# Nanobody substitutions at the surface of an 8-oxo-dGTP diphosphatase

The target is 8-oxo-dGTP diphosphatase from an unclassified Candidatus Omnitrophota bacterium.

Target sequence: MTEEAGVVPCGVGVIRREREFLIAQRCAEDTFAHFWEFPGGKKNPGESFEECVARELKEELGIEVRVREKLMDIRKVLDNKIIWLNFYLCEHLSGEPRAIECQNVRWVDVRALKNYAFPPANEIVIDRLIETYA

Starting nanobody, numbered sequentially along the chain: QVQLQESGGGLVQAGGSLRLSCAASGSLSDFDLAGWYRQAPGKEREFVAGITSRGLTHYADSVKGRFTISRDNDTVYLQMNSLKPEDTAVYYCAAARFAFRGVGLDLRYWGQGTQVTVSS

Structure prediction before any mutation:
Amino acid sequence: MTEEAGVVPCGVGVIRREREFLIAQRCAEDTFAHFWEFPGGKKNPGESFEECVARELKEELGIEVRVREKLMDIRKVLDNKIIWLNFYLCEHLSGEPRAIECQNVRWVDVRALKNYAFPPANEIVIDRLIETYA
Amino acid sequence: QVQLQESGGGLVQAGGSLRLSCAASGSLSDFDLAGWYRQAPGKEREFVAGITSRGLTHYADSVKGRFTISRDNDTVYLQMNSLKPEDTAVYYCAAARFAFRGVGLDLRYWGQGTQVTVSS
């Protein structure tokens, strides 16, 4: 197809508390529901990536965060679209994390992140986190 | 577009073994996740086992220790040991080219299913 490739910008929160990171288990209704990921979602038009991340984390987990620096971005090129994942380091400010839009949530020590099954894009981020915070 | 076709189902006595195969019409190396689901009569489809493109695996609690998922270039396998009557179901192969919450649902592919029947 000669259709123009669409870019789907996404904000992803890498939420840190000391040496622990908050991870979410995919929704029970989703395919591959037992796999884990860093929480986030699609960016709305007119909002920044930082605003997207803060909004998604409040919606999905019920928490307030301070969005810090961008850690990296990853582009997954698919047939007629590019999924553009933008990972931001976040600090947990308030609110007890709850599994509002996911199956489970868990604080996990940086050294234990590799014990969880993540989609490959998250594995790249995890390697970076181990290098930085382990 | 990738097509998935399951094989290897059948009738087996409790305690027995079966090996399911899922052949893809193309390479599975471009798929983030591949796996198996099952649906028993009167129940909703449930996750059984999954494997990432890097070989990391995850299993439903009900099959952990009895089932083993594996893959090669274009095929996903499910080795099912110590089968129980409650494992009776139609088993579906599934694959996702990309998985991220709320994105990529249209990028998931399903096979037609293969019947597994475990007699007591």
């Amino acid at each position: 197809m000669t259709e123009e490739a669409g870019v789907v910008p996404c904000g992803v929160g890498v939420i840190r508390r000391e040496r622990e990171f908050l991870i979410a288990q995919r929704c029970a209704e989703d395919t591959f529901a037992h796999f884990w990921e860093f929480p986030g979602g699609k960016k709305n038009p007119g909002e920044s990536f930082e605003e997207c991340v803060a909004r998604e984390l409040k919606e999905e987990l019920g928490i307030e965060v301070r969005v810090r620096e961008k850690l990296m971005d990853i582009r997954k090129v698919l047939d007629n679209k590019i999924i553009w994942l933008n990972f931001y380091l976040c600090e947990h400010l308030s609110g007890e994390p709850r599994a509002i839009e996911c199956q489970n949530v868990r604080w996990v020590d940086v050294r234990a992140l590799k014990n969880y099954a993540f989609p490959p894009a998250n594995e790249i981020v995890i390697d970076r986190l181990i290098e930085t915070y382990a | 577009q990738v097509q998935l076709q399951e094989s290897g189902g059948g009738l087996v006595q409790a305690g027995g073994s079966l090996r399911l195969s899922c052949a893809a019409s193309g390479s599975l190396s471009d798929f983030d996740l591949a796996g198996w689901y099952r649906q028993a009569p009167g129940k909703e489809r449930e996750f059984v086992a999954g494997i990432t493109s890097r070989g990391l695996t995850h299993y439903a609690d009900s099959v952990k220790g009895r089932f083993t998922i594996s893959r090669d270039n274009d095929t996903v396998y499910l080795q099912m040991n110590s089968l129980k009557p409650e494992d009776t179901a139609v088993y579906y192969c599934a694959a996702a080219r990309f998985a991220f919450r709320g994105v990529g649902l249209d990028l998931r592919y399903w096979g037609q299913g293969t019947q597994v029947t475990v007699s007591s």

All structures here are computed, and every statement about binding is inferred from them rather than measured.

## The loop around target F32

The first variant carries A96T in the nanobody's CDR3, where alanine rests against target F32. The substitution is predicted to leave binding about the same, so the starting design remains the baseline. Threonine meets the same ring, and nanobody A99 picks up target P119. The position seems to tolerate a little more bulk without profiting from it.

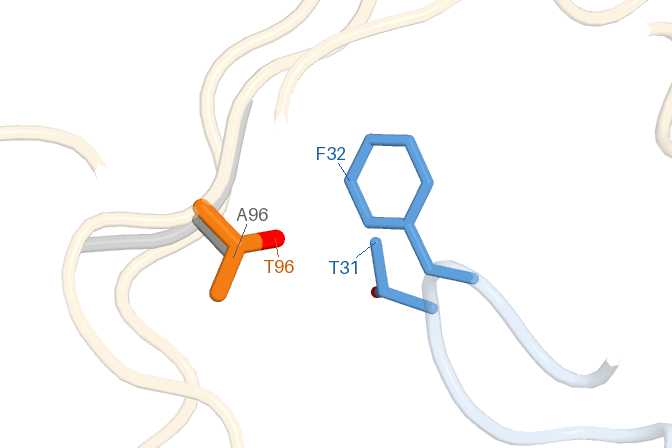
A96T beside target T31 and F32, with the old side chain in gray, the new one in orange and target residues in blue. Each close-up shows one of several predicted models, with close polar atoms joined by dashes; a bond that most other predictions lack is treated as absent in the text.

In CDR1, L33I replaces a leucine lying against target F32 and F35. This is predicted to improve binding, and the variant becomes the baseline. Isoleucine keeps both partners, while nanobody Y37 and A94 gain contact with target F32 and nanobody F98 reaches target R26. Nanobody R108 loses its hydrogen bond to target T31. Branching nearer the backbone may let the surrounding side chains settle more closely around the loop.

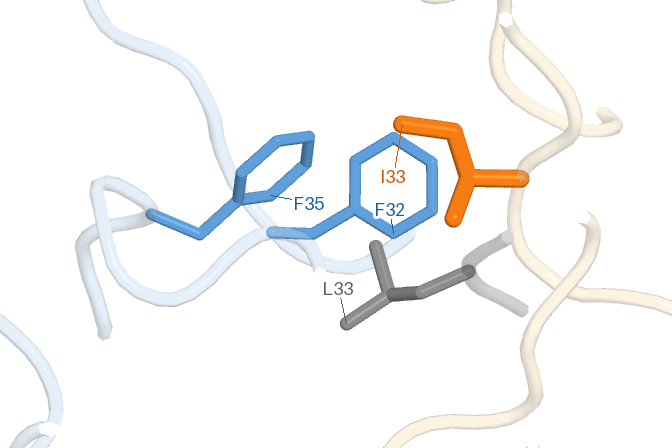
L33I with target F32 and F35.

## The pocket and its neighboring strand

F100A removes a CDR3 ring from a pocket lined by target C10, V12, G40, G41, I83 and L85. The substitution is predicted to impair binding and is not kept. Alanine reaches only C10 of that lining. The target's glycines leave room for a broad, flat side chain, and a methyl group probably leaves most of this space empty.

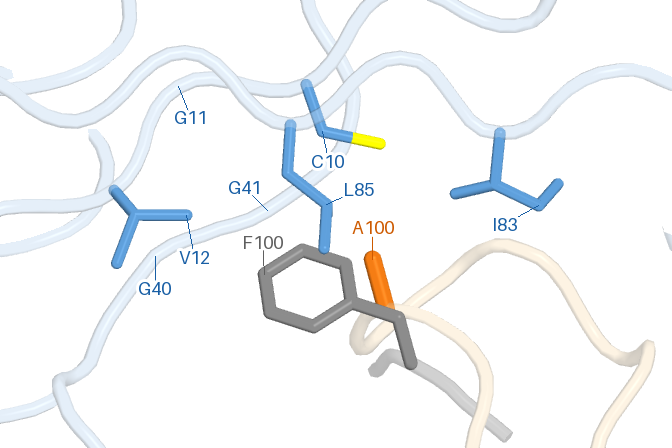
F100A among target C10, G11, V12, G40, G41, I83 and L85.

The next variant combines A34R in CDR1 with R97Q in CDR3. The alanine only grazes target F32, and the old arginine lies against target L78. Together the substitutions are predicted to improve binding, and both enter the baseline. Neither new residue makes much contact: R34 brushes target F32, and Q97 brushes target K76 and L78. Elsewhere, nanobody F98 gains target P120, while nanobody V103 trades contact with target K42 for a hydrogen bond from its backbone to target K81. The benefit may be indirect, and it cannot be assigned to either substitution alone.

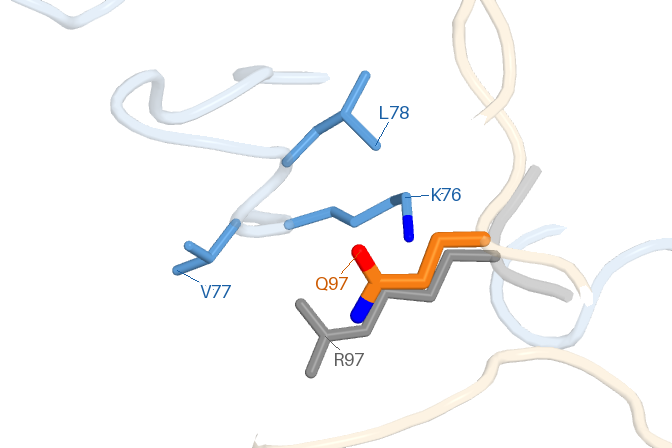
R97Q alongside target K76, V77 and L78.

## Polar contacts at target K76 and E29

D32S and R108K are made together. In CDR1, D32 forms a salt bridge with target K76 and touches target P120. In CDR3, R108 hydrogen-bonds to the backbone of target E29 and leans on target T31. The pair is predicted to impair binding severely, and the baseline stands. Serine has no salt bridge and scarcely reaches P120, lysine keeps only T31, and the nanobody shifts on the target. Both lost polar links may help set its orientation, but their effects cannot be separated here.

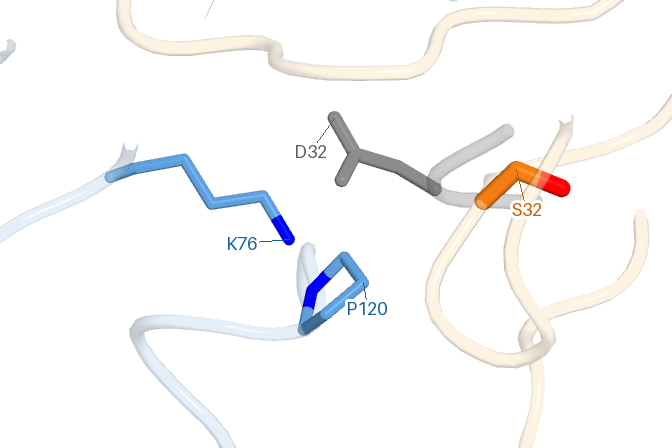
D32S with target K76 and P120.

R108L changes only that arginine, with its contacts to target E29 and T31. It is predicted to impair binding greatly and is discarded. Leucine lies against target T31 and F32, but its side chain cannot donate a hydrogen bond. The nanobody again moves, and its Y37 stops packing against target F32. Since the lysine variant also lacks the E29 bond, arginine's reach and hydrogen-bonding geometry may matter more than charge alone.

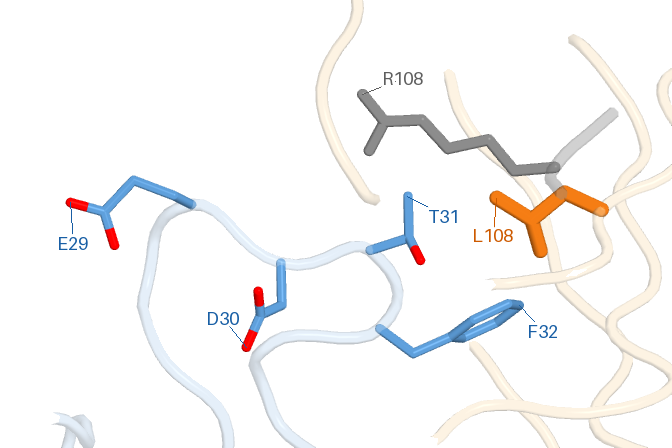
R108L near target E29, D30, T31 and F32.

## CDR3 against target T31 and F32

F98Y adds a hydroxyl to a nanobody ring surrounded by target R26, F32, F35, P119 and P120. The addition is predicted to impair binding, so phenylalanine stays. Tyrosine hydrogen-bonds to the backbone of target T31 and F32 but gives up F35 and P120, and nanobody R101 loses a salt bridge to target E101. The new bonds apparently do not repay the lost packing and the cost of stripping water from a hydroxyl.

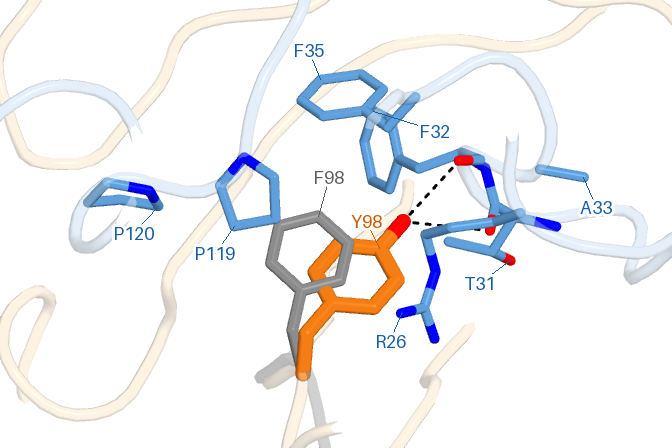
F98Y amid target R26, T31, F32, F35, P119 and P120.

At the base of CDR3, A94I enlarges an alanine that touches target F32. The larger residue is predicted to improve binding and is carried forward. Isoleucine spans target T31 as well as F32, and nanobody Q97 gains a hydrogen bond to the backbone of target V77, although the bond from nanobody V103 to target K81 goes. The likely explanation is that isoleucine fills spare room beside the loop with nonpolar surface.

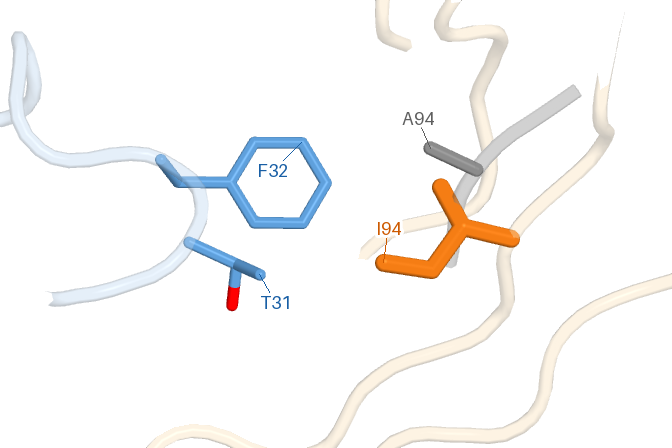
A94I against target T31 and F32.

I94W then puts tryptophan in place of that isoleucine beside target T31 and F32. This is predicted to impair binding sharply, and isoleucine is retained. The indole touches both residues and reaches target F35 too, but nanobody I33 and Y37 lose their hold on F32, including Y37's hydrogen bond to its backbone. So large a ring probably makes its own contacts by displacing its neighbors.

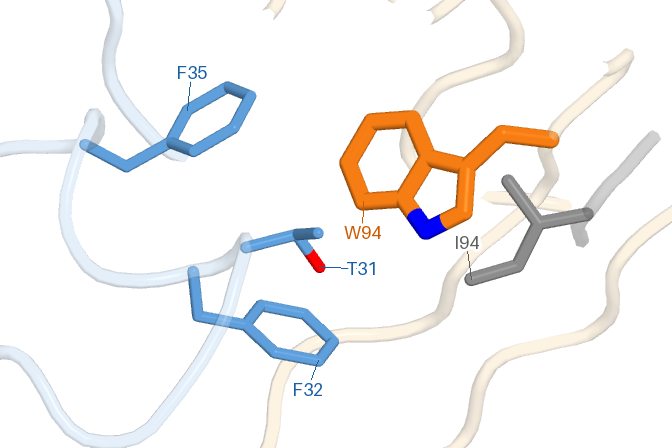
I94W with target T31, F32 and F35.

## CDR2 between target F35 and E123

T52S takes a methyl group from a nanobody threonine that both touches and hydrogen-bonds to target E123. Small as it is, the substitution is predicted to impair binding severely and is dropped. Serine contacts target F35 instead. Nanobody R54 also loses target P120 and I124, and nanobody L56 loses E123. The methyl may orient the hydroxyl and thereby help hold CDR2 against this helix.

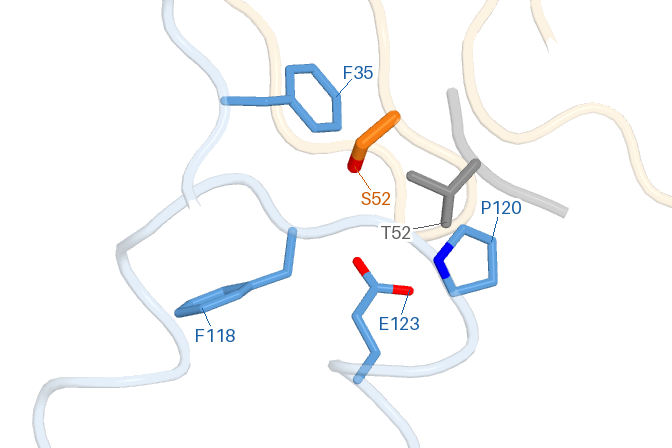
T52S near target F35, F118, P120 and E123.

Farther along CDR2, H58A shortens a histidine that sits against target F35 and A117. Binding is predicted to be greatly impaired, leaving the baseline unchanged. Alanine retains F35 but not A117, and packing is also lost between nanobody T52 and target E123 and between nanobody I94 and target T31. The histidine plausibly braces the interface by bridging two target loops.

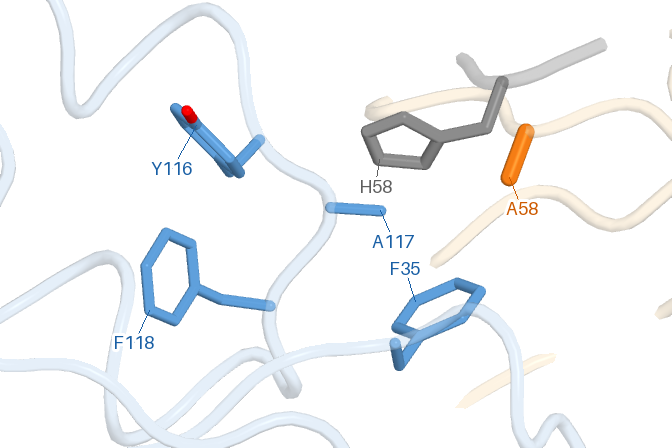
H58A beside target F35, Y116, A117 and F118.

## The CDR3 tip in the pocket

R101L replaces a nanobody arginine that lies against target E60 and forms a salt bridge with it. Leucine is predicted to impair binding and is not adopted. It contacts target A24 and E37 and hydrogen-bonds to E37 through its backbone, but the salt bridge is gone, as are nanobody T52's contacts with target E123. A positive side chain probably suits this acidic region better than a hydrocarbon does.

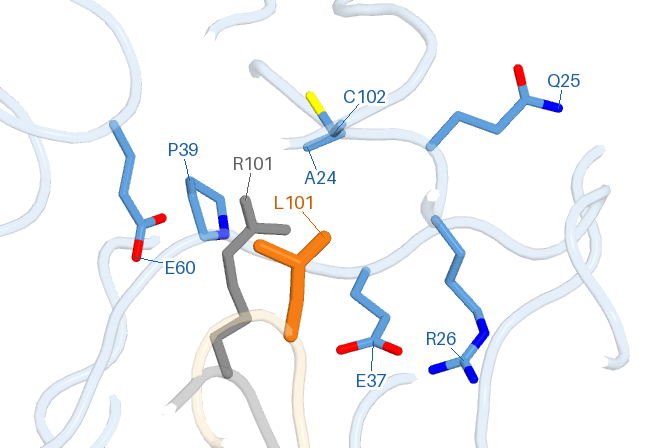
R101L with target A24, R26, E37, P39 and E60.

F100R puts a charge where the nanobody's ring meets target C10, V12, G40, G41 and L85. The change is predicted to impair binding, and the ring stays. Arginine keeps C10 and L85, forms a salt bridge with target E37 and hydrogen-bonds to the backbone of target F38, but it loses V12 and both glycines. Taken with the alanine variant, this suggests that filling the pocket counts for more than adding polar partners.

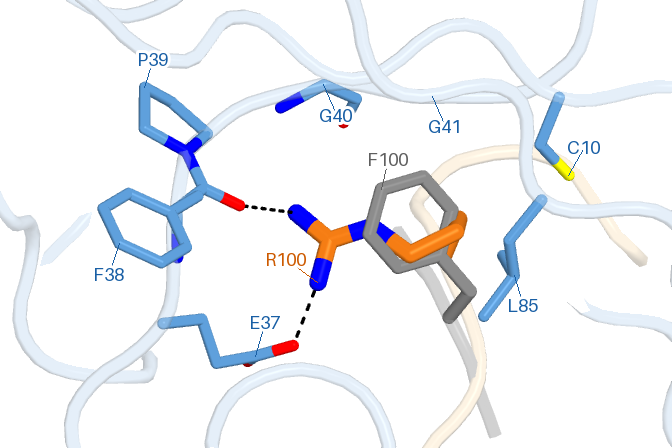
F100R among target C10, E37, F38, G40, G41 and L85.

Another variant pairs S53R in CDR2 with V103T in CDR3. The serine skims target P120, and the valine nestles against target V8, K42 and I83. The combination is predicted to impair binding, so neither is kept. Arginine makes fuller contact with P120, whereas threonine only brushes target V8 and C10. Nanobody T52 and R54 lose target E123 and I124, respectively. The cost could come from added polarity at 103, a disturbed CDR2, or both.

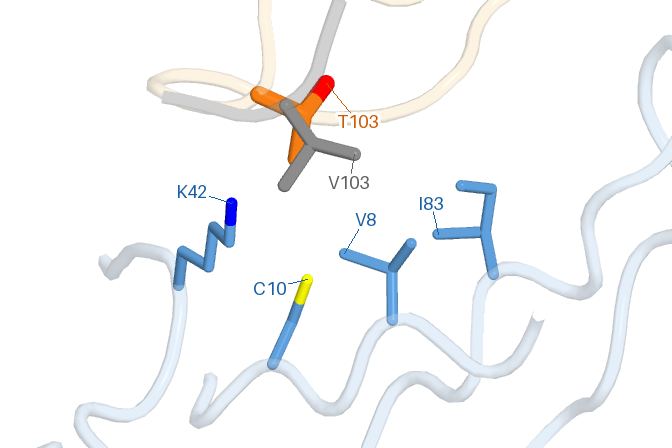
V103T near target V8, C10, K42 and I83.

## Packing across the loop and pocket

I94S swaps the nanobody isoleucine against target T31 and F32 for a small polar residue. It is predicted to impair binding heavily and is set aside. Serine makes no consistent contact with the target, and framework residues Y37 and F47 both let go of target F32. With alanine, serine and tryptophan all faring worse than isoleucine, the site appears to prefer a medium-sized nonpolar side chain.

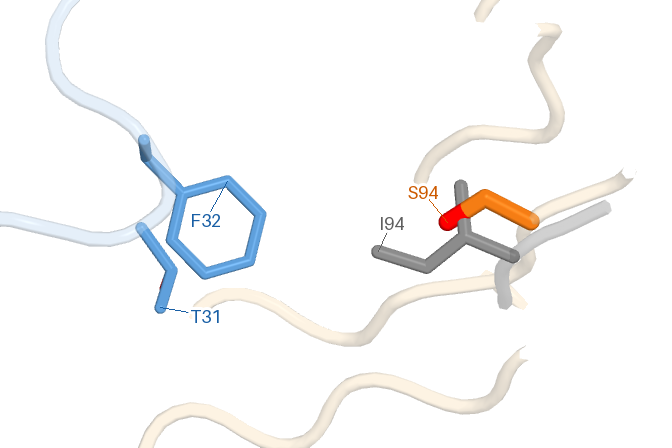
I94S beside target T31 and F32.

F100Y adds a hydroxyl to the nanobody ring that contacts target C10, V12, G40, G41 and L85. Predicted binding is essentially unchanged, and the baseline keeps phenylalanine. Tyrosine holds V12, G40 and L85, loses C10 and G41, and hydrogen-bonds to target N122 and the backbone of target F38. The aromatic ring seems to be the important feature, with the new bonds perhaps offsetting the lost packing.

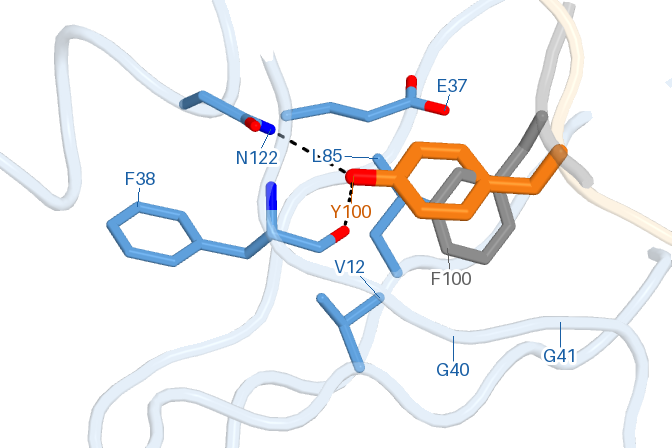
F100Y with target V12, F38, G40, G41, L85 and N122.

F98Y is next combined with G102W, also in CDR3. F98 touches target R26, F32, F35, P119 and P120 and bonds through its backbone to target K76, while G102 hardly reaches target K42. The two are predicted to impair binding severely and are not carried forward. The nanobody repositions, with W102 taking the pocket residues that its F100 had held and Y98 left with only glancing contacts to target F32, K76 and L78. Because F98Y alone was less damaging, though on an earlier baseline, competition for the pocket plausibly adds to the harm.

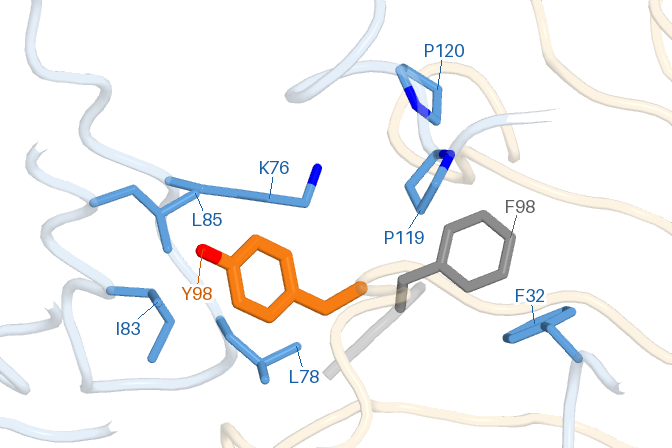
F98Y near target F32, K76, L78, I83, L85, P119 and P120.

H58F exchanges the CDR2 histidine against target F35 and A117 for a nonpolar ring. This substitution is predicted to impair binding greatly, so histidine remains. Like alanine, phenylalanine keeps F35 and loses A117, and nanobody T52 also parts from target E123. A ring alone appears insufficient. Histidine's size or polarity may matter, but the contacts do not show which.

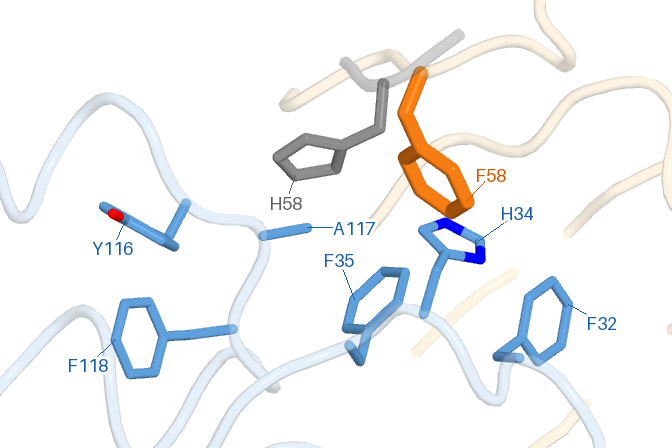
H58F among target F32, H34, F35, Y116, A117 and F118.

## The whole interface

The best design carries L33I, A34R, A94I and R97Q. Its interface is modelled with confidence, and together these substitutions are predicted to improve binding greatly over the start.

Final nanobody: QVQLQESGGGLVQAGGSLRLSCAASGSLSDFDIRGWYRQAPGKEREFVAGITSRGLTHYADSVKGRFTISRDNDTVYLQMNSLKPEDTAVYYCIAAQFAFRGVGLDLRYWGQGTQVTVSS

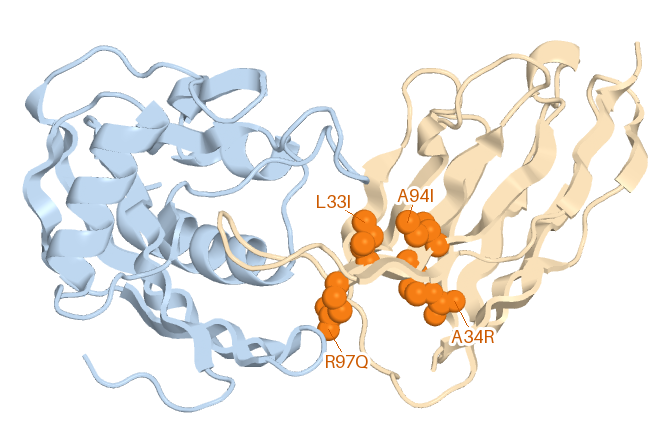
The final complex, with the target in pale blue, the nanobody in pale orange and side chains that differ from the start as orange spheres.

The predictions favor a close, largely nonpolar fit around target T31, F32 and F35. On the nanobody, that means isoleucine at 33 and 94 and phenylalanine at 98, supported by framework Y37 and F47. At the CDR3 tip, they favor phenylalanine or tyrosine at 100 to fill the pocket and arginine at 101 to pair with target E60.

In CDR2, the preferred residues are threonine at 52, facing target E123, and histidine at 58, spanning target F35 and A117. Nanobody R54 forms modelled salt bridges with target E123 and D127, though it is never varied. Arginine is also favored at nanobody position 108, beside target T31. Support for nanobody D32, R34, S53, Q97, G102 and V103 is less direct, since each is changed only as part of a pair.

The predictions disfavor a very small or very bulky residue at 94, a hydroxyl on the ring at 98, loss of the ring at 100, and leucine in place of the arginines at 101 and 108. Above all, they favor preserving the packing around target F32 and the CDR2 contacts with target E123, since a new hydrogen bond or salt bridge seldom makes up for disturbing the fit.